User: What is the target, and where does the binder sit?

Advisor: It is a phosphoesterase from Bacilli, possibly just one domain. The binder, a nanobody, lies across helices and adjoining loops, beside several strands. Every structure here is modeled, and every effect on binding is an estimate no experiment has checked.

User: Here are the sequences, numbered sequentially rather than by an antibody scheme.

Target: MEKKIAIISDIHGNHSALEAVFKEIDADPTIEHIYCLGDLIGIGYETNKVLNLLLSHDNVSYVMGNHDEAIIDILAGREPYSRKKEKEHHEWIAAHLDRKYLPFLLSLPTTLSAEYNGKHLFLIHYHLDERGTFLPVDYEPTDKKLDFLYRASNADIVCFGHHHVIHHFKTKKRLYLNPGSLGCYHKPLASYTILTIGNRGEMNIVFREVPYENKEFLQGYIRLNVPDSDYFLKTFHGNQHLKYL

Starting nanobody: DVQLVESGGGLVHPGGSLRLSCAASGRTSSINVMGWFRQAPGKDREFVAAIRVIRNKPYYADSVQGRFTISRDNDKNSVYLQMNSLKPEDTAVYYCAAHVPSDRGSPSYYFQYWGRGTQVTVSS

A model of the two together, with the target as the first chain:
């Protein structure tokens, strides 16, 4: 029997986008599981709504993203990785987080492995160095670089996020995919990916973009005085809020 | 399977200290976080403290921050909760808990493995 799974990443506190994606996923009963590659929160501000919606589904598995980790570190009174304006933003997010979600966020693993029809999936937010710290974003990824990074791995597919850019590399060793960002894009489109694994292990990847209403979400940055709003609206949303002025 | 056994509970006067221990056995290499929850009579179980196995990062509920310290030993099979400046409202059964990423969890129970609990009573 062929296996169909959904892969999402980098929701970044965008409940409107997540809701649209889950509506589409929930309409297909053949999708048996959802993998979230981290950064559930941070950047966007609909933190508690996103967490509530995620936890209303019992078929989602997660890995920890860097924004998720920064926020729980702040809640613990520790210095996050983020600095200056980004740290101020993370502090604002942490201050508005309902702490009932803390045990859930603490449970997010760094990596996950799964197997479907003899194919091994490896799920990670982004590539790690030998100390277990995320590597800097590589803006010029290649199949050769990825095979080197994962040279000790026996995975058939490596799924990662963080870069907010769709990646699809097929090598002699394996597939590498990034579904793109569900919550951050310069158009009102939310990204996710369907991975289908056939009975003989044949793998098919479909990258999807779901239209959603983003007006209230984008205007909320200003309405709620989210720290560094102009930066986030420009960098992660392509100044789409200007269309509504 | 993972088994968790708590010890170190007891009766103590307000302002006193106790140290709880939790020994893990079984398939312990898969644990990504261990922690402590507590339940007072007639109340819901509440989070107290947790430590993420990778890098031993500790996390605390607001009500215990600065008074309680969670730690893991070098063999990584035991966690401890040092409880200082105890108050009557800390009276509860304390449960050790662990999460394994490959196991199912529900929104109500993000931690799948639980000890039987150890009573802590803070009273004059």
């Amino acid at each position: 029997m062929e296996k169909k799974i959904a892969i999402i990443s980098d929701i970044h506190g965008n409940h409107s986008a997540l809701e649209a994606v889950f509506k589409e996923i929930d309409a297909d009963p053949t999708i048996e599981h959802i993998y979230c590659l981290g950064d559930l929160i941070g950047i966007g501000y609909e933190t508690n709504k996103v967490l509530n919606l995620l936890l209303s589904h019992d078929n989602v598995s997660y890995v920890m993203g860097n924004h998720d980790e920064a926020i729980i570190d702040i809640l613990a009174g520790r210095e996050p990785y983020s600095r200056k304006k980004e740290k101020e933003h993370h502090e604002w997010i942490a201050a508005h987080l309902d702490r009932k979600y803390l045990p859930f966020l603490l449970s997010l693993p760094t990596t996950l492995s799964a197997e479907y029809n003899g194919k091994h999936l490896f799920l990670i937010h982004y590539h790690l160095d030998e100390r277990g710290t995320f590597l800097p974003v590589d803006y010029e990824p290649t199949d050769k670089k990825l095979d080197f990074l994962y040279r000790a791995s026996n995975a058939d597919i490596v799924c990662f996020g963080h870069h907010h850019v769709i990646h699809h590399f097929k090598t002699k060793k394996r597939l590498y995919l990034n579904p793109g960002s569900l919550g951050c894009y310069h158009k009102p489109l939310a990204s996710y990916t369907i991975l289908t694994i056939g009975n003989r292990g044949e793998m098919n990847i479909v990258f999807r973009e779901v239209p959603y209403e983003n007006k209230e979400f984008l205007q909320g940055y200003i309405r709620l005085n989210v720290p560094d709003s102009d930066y986030f609206l420009k960098t992660f949303h392509g100044n789409q809020h200007l269309k509504y002025l | 399977d993972v088994q968790l056994v708590e010890s170190g509970g007891g009766l103590v006067h307000p302002g006193g200290s106790l140290r709880l221990s939790c020994a893990a056995s079984g398939r312990t290499s898969s644990i990504n976080v261990m922690g402590w929850f507590r339940q007072a009579p007639g109340k819901d179980r509440e989070f107290v403290a947790a430590i993420r196995v990778i890098r031993n990062k500790p996390y605390y509920a607001d009500s215990v921050q600065g008074r309680f310290t969670i730690s893991r030993d070098n063999d990584k099979n035991s966690v401890y909760l040092q409880m200082n400046s105890l108050k009557p409202e800390d009276t509860a059964v304390y449960y050790c808990a662990a999460h394994v990423p490959s196991d199912r969890g529900s929104p109500s129970y993000y931690f799948q493995y639980w000890g039987r609990g150890t009573q802590v009573t803070v009273s004059s």

The first round puts histidine in place of the binder's Lys57, in CDR2. What happens?

Advisor: Lys57 forms salt bridges with target Glu69 and Asp73 and leans against target Arg78. The substitution outperforms the start in silico and becomes the baseline. Histidine gives up the bridges but hydrogen-bonds to Arg78, which may prefer a mostly neutral neighbor to another positive charge.

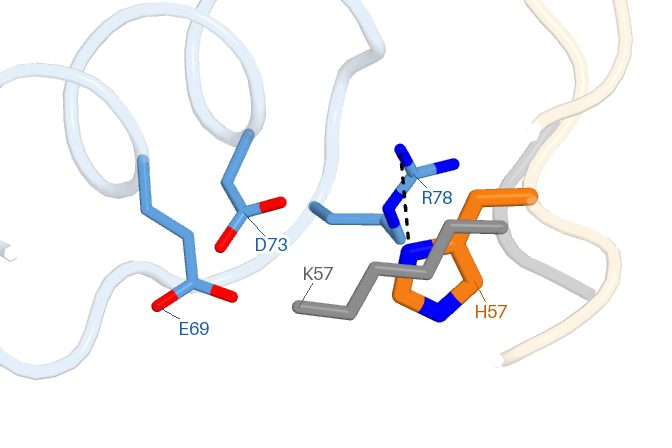
Histidine (orange) in place of binder Lys57 (gray), with target Glu69, Asp73 and Arg78 (blue). Only one of the repeated predictions is pictured each time, with dashes for its possible hydrogen bonds; the text follows the consensus of the predictions, so the two can differ.

User: What about leucine in place of Tyr110, in CDR3?

Advisor: The tyrosine rests against target Leu55, Pro103 and Phe104. Leucine underperforms in silico, so tyrosine stays. Of those partners only Phe104 remains, and the lost nonpolar contact may outweigh a new backbone hydrogen bond from binder Ser102 to target Ser61.

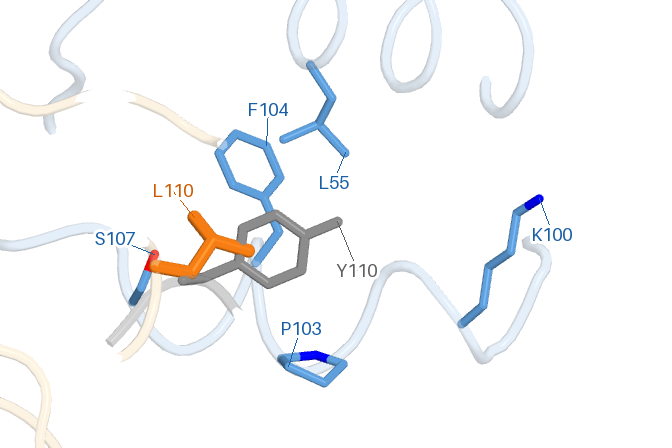
Leucine in place of Tyr110, near target Leu55, Pro103 and Phe104.

User: And valine in place of Tyr110, with threonine in place of Gly105?

Advisor: Tyr110 covers that same patch, while Gly105, also in CDR3, has no stable partner. The pair outperforms the baseline in silico, and both carry forward. Valine reaches only target Phe104, and threonine grazes target Asp58, Val60 and Ser61. Threonine might steady the loop, but this round cannot separate their contributions.

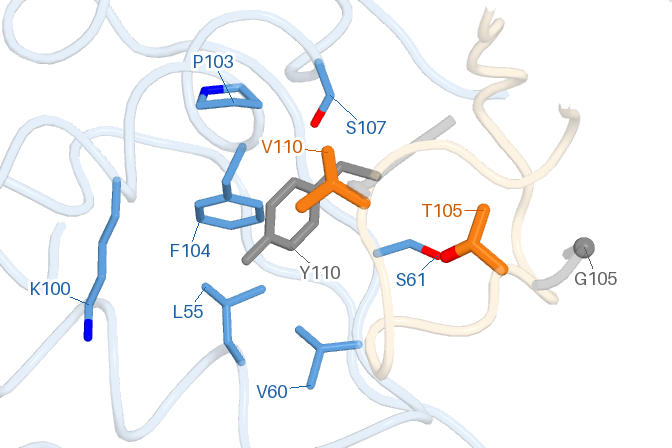
Valine and threonine in place of Tyr110 and Gly105, with target residues including Val60, Ser61 and Phe104.

User: How does proline in place of Phe111 fare?

Advisor: This CDR3 ring sits against target Pro103. In silico, proline underperforms by a wide margin and is dropped. It makes no lasting contact, and binder Arg52 loses target Ile72. Both the missing ring and proline's constrained backbone could contribute.

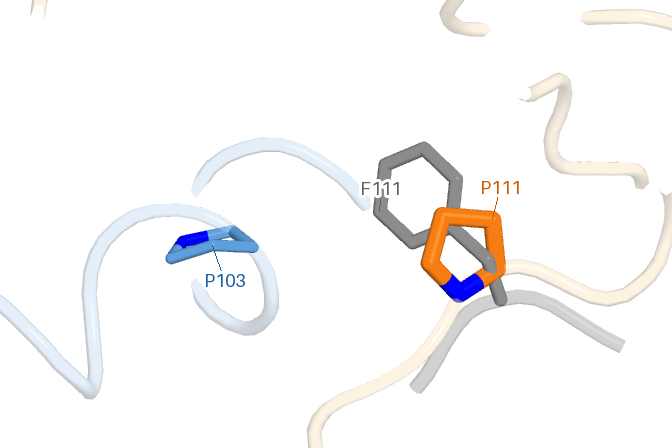
Proline in place of Phe111, beside target Pro103.

User: What does serine in place of Asp103 do?

Advisor: The CDR3 aspartate hydrogen-bonds through its backbone to target His33 and touches target Ala114. Serine outperforms it in silico and joins the baseline. It keeps those contacts, adds backbone bonds to target Tyr35 and Ser61, and bonds to the backbone of target Ser113. Binder Thr105 and Ser106 gain hydrogen bonds too. A small, uncharged side chain probably lets the loop settle against the strands.

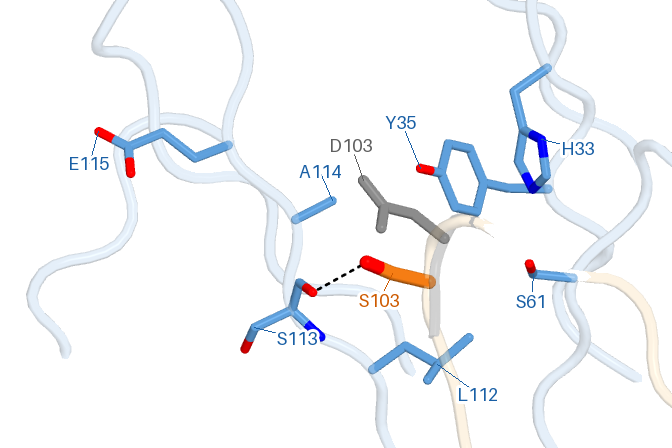
Serine in place of Asp103, with target His33, Tyr35, Ser61, Ser113 and Ala114.

User: Next, leucine in place of Ile54 and glycine in place of Thr105?

Advisor: Ile54, in CDR2, only brushes target Thr110, while Thr105's backbone bonds to target Ser61. Together the substitutions underperform in silico, and neither is kept. Leucine makes the same faint contact, but glycine loses its bond, as does binder Ser103 to Ser61. A looser loop is plausible, though leucine's share is unknown.

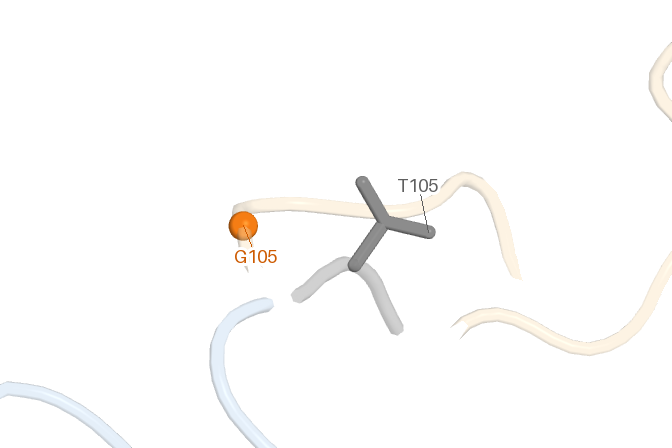
Glycine in place of Thr105, with the old binder overlaid on the new pose and no target residue close enough to draw.

User: What about histidine in place of Arg52?

Advisor: This CDR2 arginine lies along target Ile72 and Leu106 and hydrogen-bonds to the backbone of target Leu106 and Leu108. The variant heavily underperforms in silico, so arginine stays. No reliable placement emerges, leaving new contacts unknown. Histidine presumably lacks the reach to serve both roles.

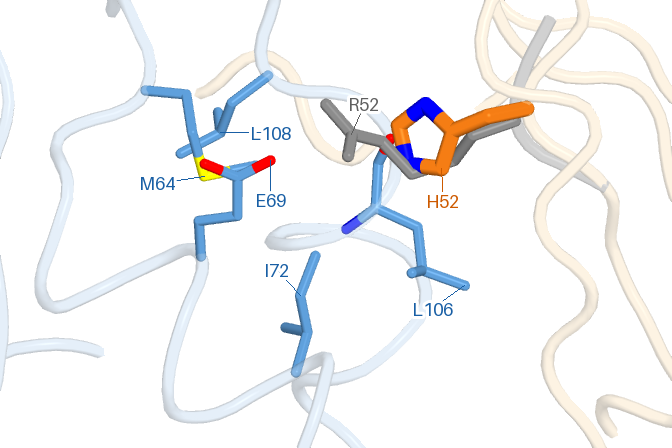
Histidine in place of Arg52, overlaid on the earlier pose, near target Ile72, Leu106 and Leu108.

User: And threonine in place of Ser108?

Advisor: The CDR3 serine just skims target Leu55 and Phe104. Threonine underperforms in silico and is set aside. It finds no steady partner, and binder Val33, Arg52 and Ser106 each lose a contact. The local contacts do not explain why.

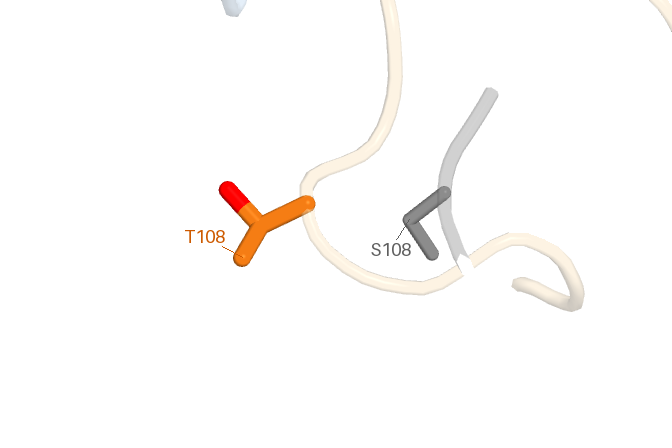
Threonine in place of Ser108, with the old binder overlaid on the new pose and no target residue close enough to draw.

User: What if glycine goes in place of Ser108, and aspartate in place of Tyr109?

Advisor: Beside that lightly engaged serine, Tyr109 nestles against target Leu55, Lys100 and Tyr101. This combination underperforms in silico, leaving the baseline unchanged. Neither newcomer holds a contact, although binder Arg104 gains a salt bridge to target Glu32. Losing the aromatic surface may hurt, but glycine could too.

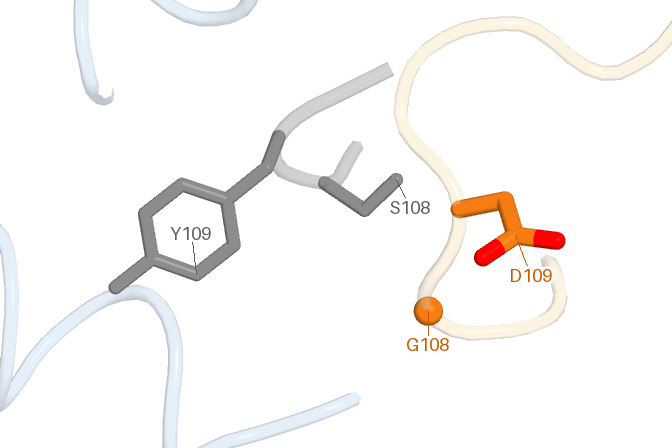
Aspartate and glycine in place of Tyr109 and Ser108, with the old binder overlaid on the new pose and no target residue close enough to draw.

User: How about tyrosine in place of Ser103?

Advisor: Ser103 hydrogen-bonds to target His33, Tyr35, Ser61 and Ser113 and touches Ala114. Tyrosine underperforms badly in silico and is discarded. Its ring meets target Tyr35 and Ala114, but the bonds to Tyr35 and Ser113 vanish, along with contacts from binder Val33, Phe47 and Arg52. Its bulk probably disturbs the wider fit.

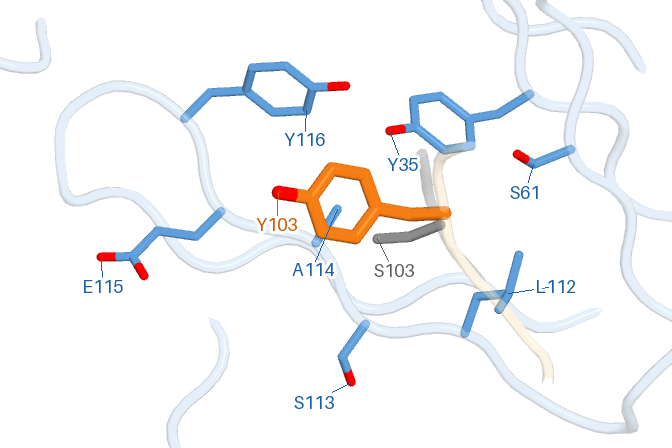
Tyrosine in place of Ser103, near target Tyr35, Ser61, Ser113 and Ala114.

User: And alanine in place of Arg55, with phenylalanine in place of His57?

Advisor: In CDR2, Arg55 lightly contacts target Glu69 and Gly132, and His57 both touches and hydrogen-bonds to target Arg78. In silico the pair underperforms by far, so neither stays. Alanine has no stable contact. Phenylalanine still meets Arg78 but cannot make histidine's bond, and binder Pro58 loses its backbone bond to Arg78. Those polar links may matter, though alanine's effect is not isolated.

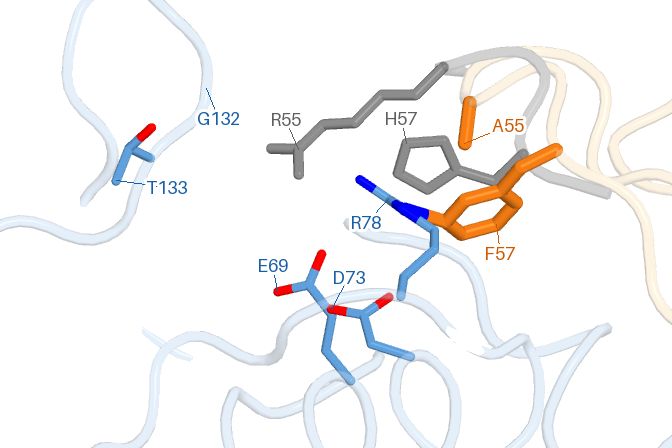
Phenylalanine and alanine in place of His57 and Arg55, with target Glu69, Asp73, Arg78 and Gly132.

User: What comes of threonine in place of Val33?

Advisor: This CDR1 valine presses against target Ser107. Threonine markedly underperforms in silico, and valine remains. The new residue hydrogen-bonds to the backbone of target Leu106, while binder Arg52 loses its nonpolar contacts with target Ile72 and Leu106. The added hydroxyl seems to rearrange a snug cluster.

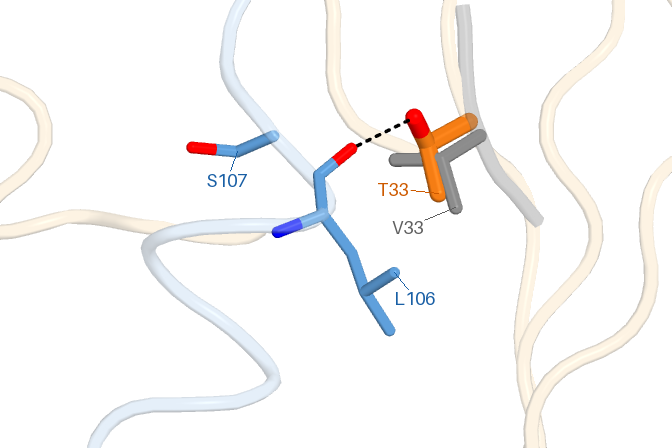
Threonine in place of Val33, beside target Leu106 and Ser107.

User: What about glycine in place of Thr105 alone?

Advisor: Thr105 has its backbone bond to target Ser61. Glycine underperforms in silico here too, so threonine stays. Glycine only grazes target His33 and Asp58, and binder Ser103 loses its bonds to target His33 and Ser61. This isolates a benefit of threonine in the current baseline, probably from restraining the loop.

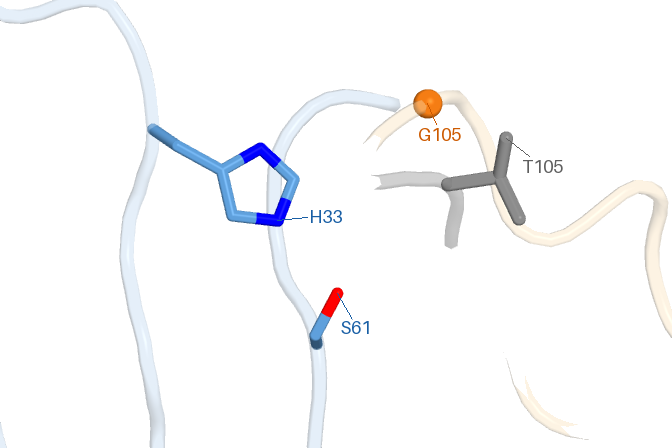
Glycine in place of Thr105, near target His33 and Ser61.

User: And leucine in place of Ser102, with glycine in place of Ser106?

Advisor: Both lie in CDR3. Ser102's backbone bonds to target Ser61, and Ser106 bonds to the backbone of target Asp58, Asn59 and Val60. The variant underperforms severely in silico and is not kept. Leucine touches target Leu112, glycine has no firm partner, and the nanobody shifts. The lost hydrogen bonds are a likely cause, but neither substitution can be singled out.

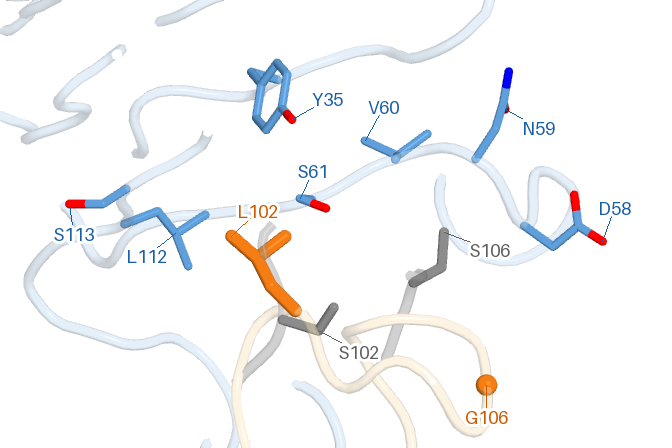
Leucine and glycine in place of Ser102 and Ser106, with target Asp58, Asn59, Val60, Ser61 and Leu112.

User: How does leucine in place of Ser103 fare?

Advisor: Ser103 links the loop to target His33, Tyr35, Ser61, Ser113 and Ala114. Leucine greatly underperforms in silico, so serine stays. It makes no stable contact, and binder Ser102 loses its bond to target Ser61. With aspartate and tyrosine also trailing serine, this spot appears to suit something small, neutral and polar.

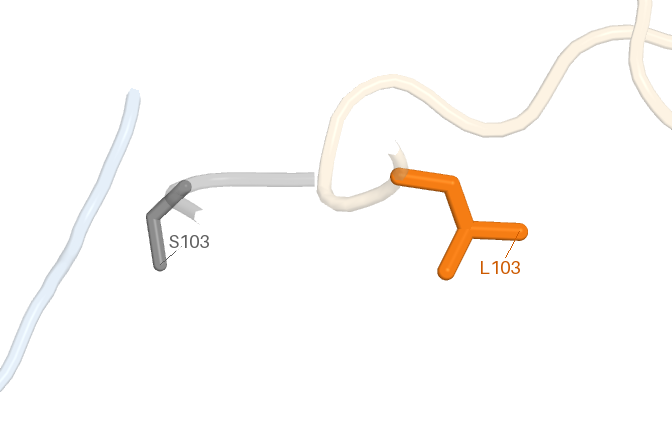
Leucine in place of Ser103, with the old binder overlaid on the new pose and no target residue close enough to draw.

User: Which design is best overall?

Advisor: The one carrying histidine in place of Lys57, serine in place of Asp103, threonine in place of Gly105 and valine in place of Tyr110. It far outperforms the start in silico, with a confidently predicted interface.

Final nanobody: DVQLVESGGGLVHPGGSLRLSCAASGRTSSINVMGWFRQAPGKDREFVAAIRVIRNHPYYADSVQGRFTISRDNDKNSVYLQMNSLKPEDTAVYYCAAHVPSSRTSPSYVFQYWGRGTQVTVSS

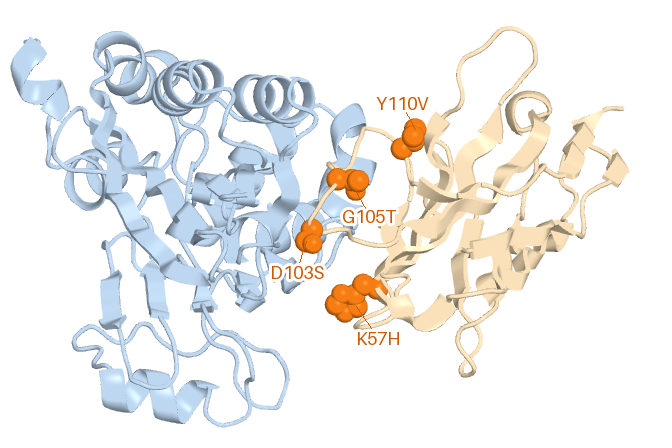
The whole final complex, with the target pale blue, the binder pale orange and side chains that differ from the start as orange spheres.

User: What does this target want from a binder?

Advisor: The predictions favor nonpolar cover over the helical face. Binder Phe111 and the framework's Phe37 and Phe47 meet target Pro103, Val33 meets target Ser107, and Tyr109 meets target Leu55, Lys100 and Tyr101. Valine is tolerated at binder position 110, with no demonstrated benefit of its own.

In CDR2, they favor the long Arg52 reaching the backbone of target Leu106 and Leu108, and a hydrogen-bonding histidine at 57 facing target Arg78, alongside binder Tyr59. In CDR3, they favor small polar residues, especially Ser103 and Thr105, with Ser102 and Ser106 extending the hydrogen bonding to target Asp58 through Ser61.

On the binder, they argue against bulk or negative charge at 103, glycine at 105, threonine at 33 or 108, proline at 111 and histidine at 52. An added hydrogen bond or salt bridge is no predicted gain if the surrounding fit suffers.